The binder covers a stretch of β-strands and neighbouring loops, where aromatic side chains lie among aspartates, on a DUF6705 family protein from Flavobacterium litorale.

The target sequence is: MKNIYKIYLIITFLLCNSNVVMAQFVPINPSTPSSPYEGTWHYQDGNELFIVSLWKEDSGDFRGHYKKVEYNNGTIGATILNSRKVYNDGFVFPPVIYGDFNSATGVSGVICDNTLDNNLYDCKDGRLQIQINSNCTNCPVTAIWKIEEVPGLRIEGFISGFSIPTDVVLTKVSDEIDLD

The starting design, a 94-residue minibinder, is: METVDLDLLLARPGNDPTDIRRVRVRLAVPSPDSTILELQMMLNKYERVAFLLERAEAALTDPDERAEVAGQLEQIRALYDRAEAELERARAAA

This is the structural model for those sequences.
């Protein structure tokens, strides 16, 4: 009796996991990086710091969030933009980066710009590429960060551009993820 | 590109979890002709919509509305599964 129940649970779990949205809604924070792409990345633009947190899930998918903060004399200040929105009921906006690793192109996929000035139901989607520049043994690890407009219908009044940098070089500052 | 229009009960992503609206959403639907980029966009979008529906389900107390949201979640998860399967096939063919 109990063994039959355990067998049914295993079969149900395997069937659910073969095509599973649920795997995308479960753990995000790996304890040890399994890729040179995982970690915290920075781009400084004057007195602003753009921060990208990137991690790999058990599925192999890369996920991530971004934020932009005030940055004066090496001190992080107020948050200007944060894709990881946390609400009073404990819900957290899902990761806005979805990407796959390919050895030729790095991590490529899509990004949801949810920090544009207009609403929460309409992410502006962009094509994202993050590719490590493996140029120097004793240099900081750097990567290209490129977001392109997605092909499709452009409606009159469409706001062009993104709220975040679209063609910069990120510097890796930690293998650890710090979402706050 | 093939699309579907759905009327969904979505929680606004603000600090009031009871701020739930009926929103008409146009969603791309996966097909054998979908590109890898299109499928990635679909997956990311479906996850966002599922998040808003899950938040609405947690906040709603009316049993008819809760049942409606549960059905909407089932629709979105089915679209996600189709898009994921199609992406896997597209990657294998690349």
């Amino acid at each position: 009796m109990k063994n039959i129940y355990k067998i049914y649970l295993i079969i149900t779990f395997l069937l659910c996991n073969s095509n599973v949205v649920m795997a995308q809604f479960v753990p995000i924070n790996p304890s040890t990086p399994s890729s040179p792409y995982e970690g915290t990345w920075h781009y400084q633009d004057g007195n602003e710091l753009f921060i990208v947190s990137l991690w790999k899930e058990d599925s192999g998918d890369f996920r991530g969030h971004y934020k932009k903060v005030e940055y004066n004399n090496g001190t992080i200040g107020a948050t200007i933009l944060n894709s990881r929105k946390v609400y009073n009921d404990g819900f957290v906006f899902p990761p806005v980066i979805y990407g796959d690793f390919n050895s030729a192109t790095g991590v490529s996929g899509v990004i949801c710009d949810n920090t544009l000035d207009n609403n929460l139901y309409d992410c502006k989607d962009g094509r994202l590429q993050i590719q490590i520049n493996s140029n120097c043994t004793n240099c900081p690890v750097t990567a290209i960060w490129k977001i392109e407009e997605v092909p499709g219908l452009r409606i009159e009044g469409f706001i062009s551009g993104f709220s975040i940098p679209t063609d910069v070089v990120l510097t890796k500052v930690s293998d650890e993820i710090d979402l706050d | 590109m093939e699309t579907v229009d759905l009327d969904l009960l979505l929680a606004r992503p603000g600090n009031d979890p009871t701020d739930i609206r009926r929103v008409r959403v146009r969603l791309a639907v996966p097909s054998p002709d979908s590109t890898i980029l299109e499928l990635q966009m679909m997956l990311n979008k479906y996850e966002r919509v599922a998040f808003l529906l899950e938040r609405a389900e947690a906040a709603l107390t009316d049993p008819d509305e809760r049942a409606e949201v549960a059905g909407q979640l089932e629709q979105i998860r089915a679209l996600y599964d189709r898009a994921e399967a199609e992406l896997e096939r597209a990657r294998a063919a690349a």

All structures and effects on binding described here are computed rather than measured. Each design changes residues in the incumbent, the best binder so far, and is compared with it.

The first design has tyrosine in place of Arg55 and glutamine in place of Arg91, and scores far below the incumbent. Arg55, on the first helix, lies against target Tyr87 and Phe91 and pairs with Asp89; Arg91, on the second, pairs with target Asp100. Losing these salt bridges may be responsible, but the altered binder cannot be placed reliably.

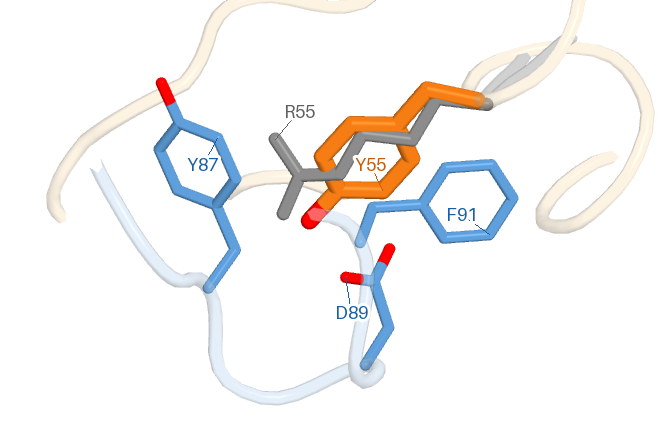
Tyrosine (orange) in place of Arg55 (gray), overlaid on the earlier pose beside target Tyr87, Asp89 and Phe91 (blue). Only one of the repeated predictions is pictured each time, with dashes for its possible hydrogen bonds; the description keeps to bonds found in a majority of the models.

With isoleucine in place of Leu37 and glutamate in place of Arg55, predicted affinity falls steeply. Leu37, on the first helix, normally touches target Arg127. The new binding geometry is uncertain, though glutamate would plausibly be repelled by target Asp89.

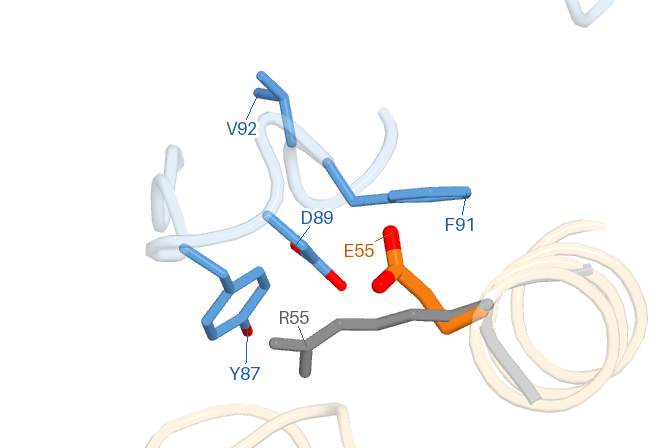
Glutamate in place of Arg55, overlaid on the earlier pose near target Tyr87, Asp89 and Phe91.

Glutamine in place of Asn15, with tryptophan in place of Phe51, is predicted to be tolerated, and the incumbent stays. The loop glutamine still hydrogen-bonds to target Asn88 and reaches Tyr87. On the first helix, tryptophan retains phenylalanine's contacts with target Tyr87, Phe91, Val92, Phe93 and Pro94, adding a hydrogen bond to the Val92 backbone. This target loop apparently accepts a larger ring.

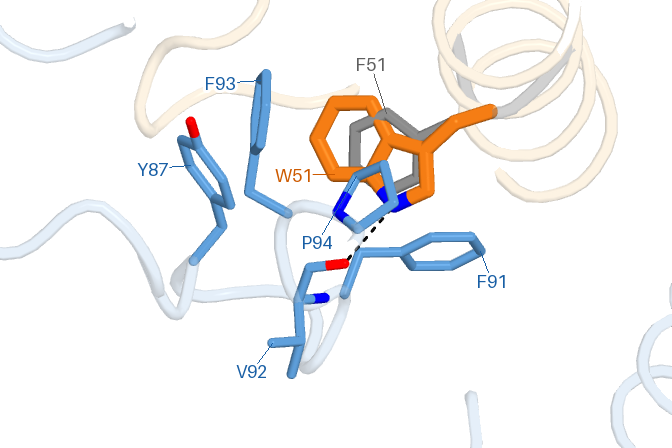
Tryptophan in place of Phe51 beside target Tyr87 and Phe91 to Pro94, with the old binder overlaid on the new pose.

Histidine in place of Asn15 and phenylalanine in place of Arg55 together score below the incumbent. Phenylalanine still meets target Tyr87 and Phe91 but cannot pair with Asp89, which also loses contact with binder Pro17. Histidine gives up the hydrogen bond to target Asn88. Either polar loss could matter.

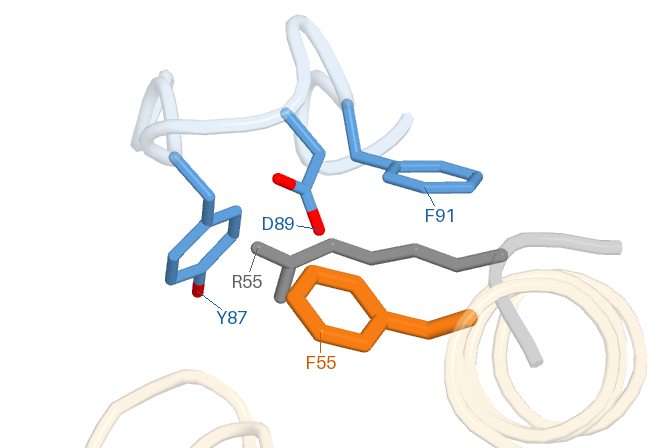
Phenylalanine in place of Arg55, with target Tyr87, Asp89 and Phe91.

With isoleucine in place of Phe51 and tryptophan in place of Glu84, the modelled interface deteriorates. The binder shifts, and isoleucine reaches only target Phe91 and Pro94, suggesting that it is too compact to cover the loop. The tryptophan, on the second helix, merely grazes target Met1 and Tyr98.

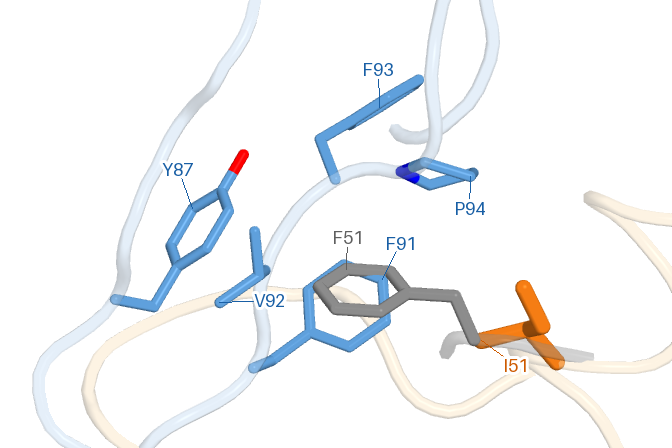
Isoleucine in place of Phe51, with target Tyr87 and Phe91 to Pro94.

Alanine in place of Pro13, with proline in place of Lys45, is predicted to be damaging. The loop alanine trades glancing contacts with target Tyr87 and Tyr121 for packing against Asp122. Lys45 has no steady partner to lose, but proline may distort the first helix, where binder Arg48 parts from target Cys112.

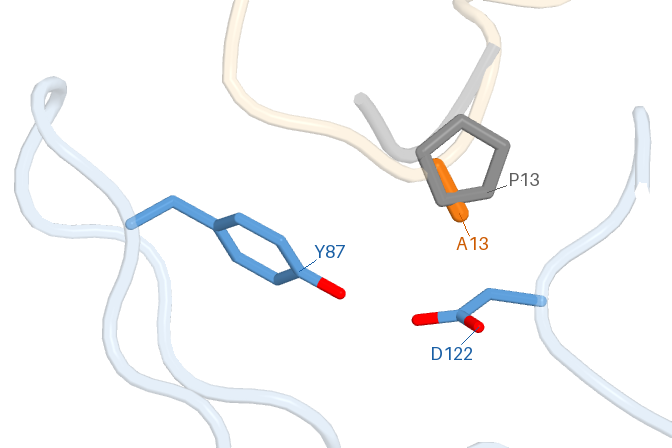
Alanine in place of Pro13 near target Tyr87 and Asp122, with the old binder overlaid on the new pose.

The next design carries valine in place of Leu10 and tyrosine in place of Asn44, and predicted affinity falls. The shorter valine, on the first strand, no longer reaches target Tyr121. Tyrosine, on the first helix, rests against target Val110 and Cys112 but forfeits asparagine's hydrogen bond to the Val96 backbone. The binder shifts, and either change could be responsible.

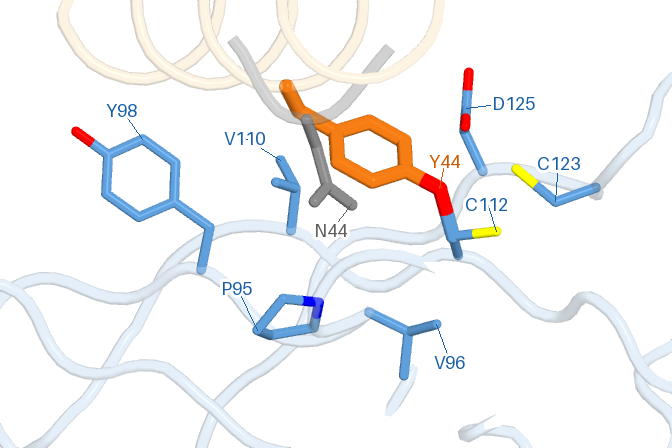
Tyrosine in place of Asn44, with target Val96, Val110 and Cys112.

With histidine in place of Gln40 and isoleucine in place of Leu43, the modelled interface improves. Both sit on the first helix, facing the target's strands. Histidine keeps glutamine's contacts with target Tyr98 and Val110, extends over Gly99 and Gly109, and hydrogen-bonds to Asp100. Isoleucine meets Tyr98 as leucine does, so histidine seems the likelier contributor, although neither is tested alone. This design becomes the incumbent.

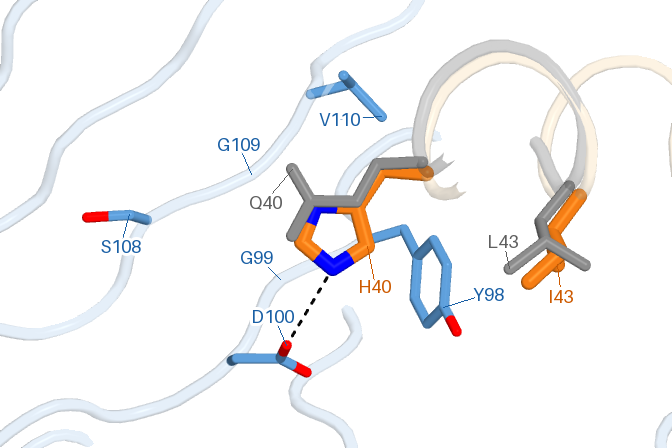
Histidine in place of Gln40 and isoleucine in place of Leu43, with target Tyr98, Asp100 and Val110.

A design with asparagine in place of His40 and serine in place of Asp81 scores below the incumbent. Asparagine, probably too small here, only brushes the target strands and loses the bond to Asp100. The binder moves, and its Glu47 loses a salt bridge to target Arg63. Position 81, on the second helix, makes no lasting contact either way.

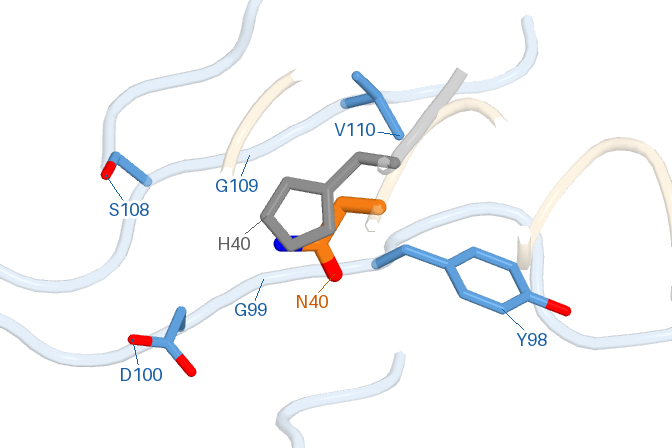
Asparagine in place of His40, with target Tyr98, Gly99, Asp100 and Val110.

Methionine in place of Arg12 and histidine in place of Pro17 leave predicted affinity about level, and neither is kept. These loop positions still lie against target Tyr121 and Asp89, respectively, suggesting that neither contact demands a particular side chain.

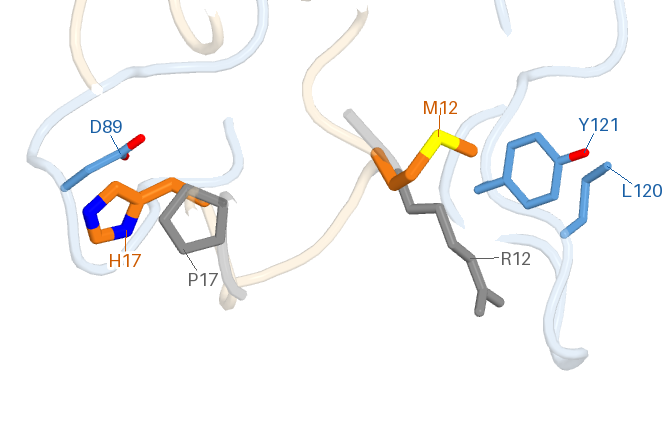
Methionine in place of Arg12 and histidine in place of Pro17, with target Asp89, Leu120 and Tyr121.

Glutamine in place of Asn44, with histidine in place of Leu52, is predicted to be advantageous. In the incumbent, Asn44 now only touches target Val110. Glutamine, a methylene longer, recovers the hydrogen bond to the target's Val96 backbone and meets Tyr98. Further along the helix, position 52 exchanges faint contact with target Tyr121 for equally faint contact with Tyr87 and Phe93. Glutamine's reach is a plausible but unproven explanation, and both changes are carried forward.

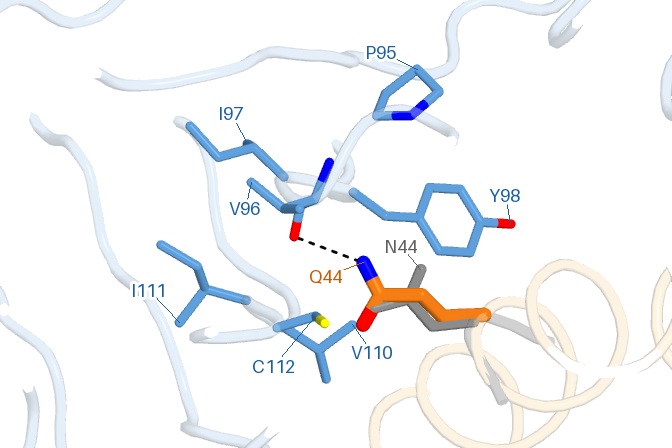
Glutamine in place of Asn44, with target Val96, Tyr98 and Val110.

With aspartate in place of Asn15 and glutamine in place of Phe51, the modelled interface deteriorates sharply. Aspartate preserves the contacts with target Asn88, whereas glutamine loses Tyr87, Val92 and Phe93. The salt bridge between binder Glu47 and target Arg63 also disappears. A flexible amide appears a poor substitute for the aromatic face.

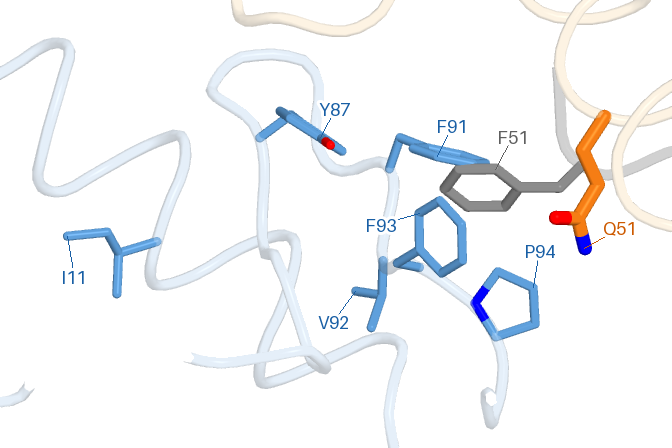
Glutamine in place of Phe51, with target Tyr87 and Phe91 to Pro94.

Glycine in place of Ala28 and arginine in place of Glu84 together score above the incumbent. Position 28, on the second strand, has no steady target partner before or after. Glu84 sits near the like charge of target Asp61, with which arginine instead forms a salt bridge while hydrogen-bonding to Tyr98. These gains presumably outweigh its closeness to target Arg63. Both changes enter the incumbent.

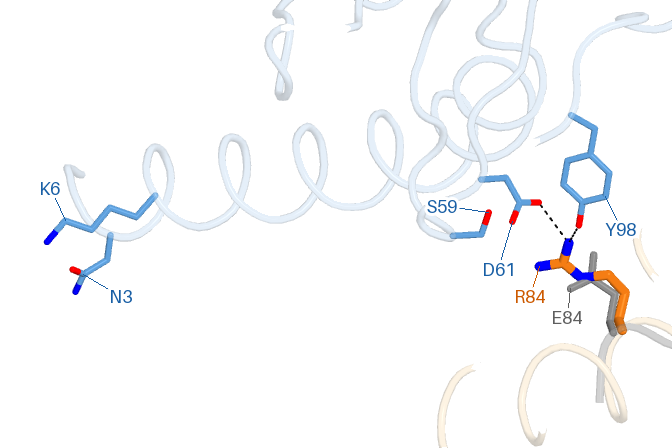
Arginine in place of Glu84, with target Ser59, Asp61 and Tyr98.

Arginine in place of His40, with histidine in place of Gln44, is predicted to be tolerated, leaving the incumbent unchanged. Arginine gains salt bridges to target Asp61 and Asp100 but leaves Gly99 and Val110. Histidine hydrogen-bonds to the target backbone at Pro95 instead of Val96 and spreads onto Val110, Ile111 and Cys112. The contacts alone do not explain why no gain follows.

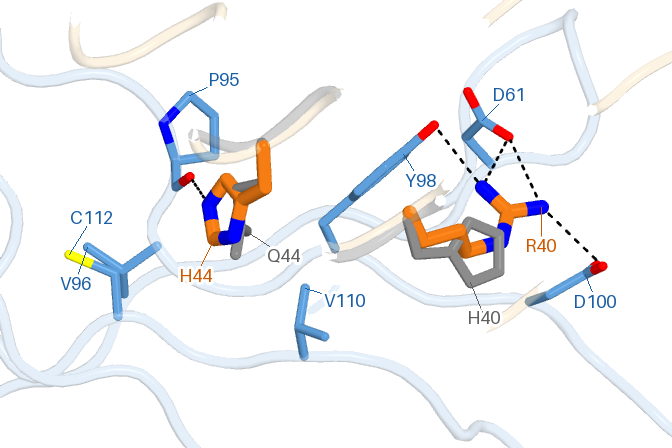
Arginine in place of His40 and histidine in place of Gln44 near target Asp61, Pro95, Tyr98 and Asp100, with the old binder overlaid on the new pose.

With phenylalanine in place of Pro17 and glutamate in place of Phe51, predicted affinity falls greatly. Position 17 still touches target Asp89, but glutamate retains only Phe91 and Pro94, and its charge probably suits this nonpolar patch poorly. The binder shifts, drawing its Leu10 and Val23 away from target Tyr121.

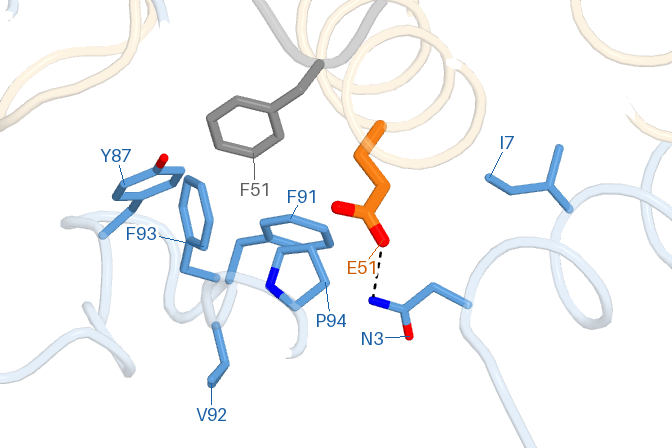
Glutamate in place of Phe51, with target Tyr87 and Phe91 to Pro94.

The best design overall scores far above the start and has a confidently predicted interface. It carries glycine in place of Ala28, histidine in place of Gln40, isoleucine in place of Leu43, glutamine in place of Asn44, histidine in place of Leu52 and arginine in place of Glu84.

Its sequence is: METVDLDLLLARPGNDPTDIRRVRVRLGVPSPDSTILELHMMIQKYERVAFHLERAEAALTDPDERAEVAGQLEQIRALYDRARAELERARAAA

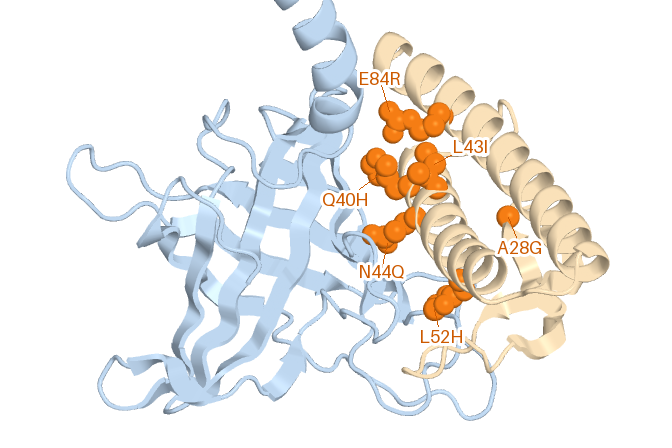
The final complex, with the target pale blue, the binder pale orange and side chains that differ from the start as orange spheres.

Because the changes come in pairs, preferences at single positions remain inferences. The predictions favor a first helix with a broad aromatic ring at position 51, phenylalanine or tryptophan, against the target loop from Tyr87 to Pro94, and arginine at 55 to combine packing with a salt bridge to target Asp89. Facing the strands, they favor histidine or arginine at 40, reaching target Asp100, and glutamine or histidine at 44, bonding to the target backbone. Arginines at 84 and 91 complement target Asp61 and Asp100, and leucine at 10 maintains contact with target Tyr121.

The same predictions argue against smaller, nonaromatic residues at 51, loss of positive charge at 55, a short amide at 40, tyrosine at 44, proline within the first helix, and acidic side chains facing the target's aspartates.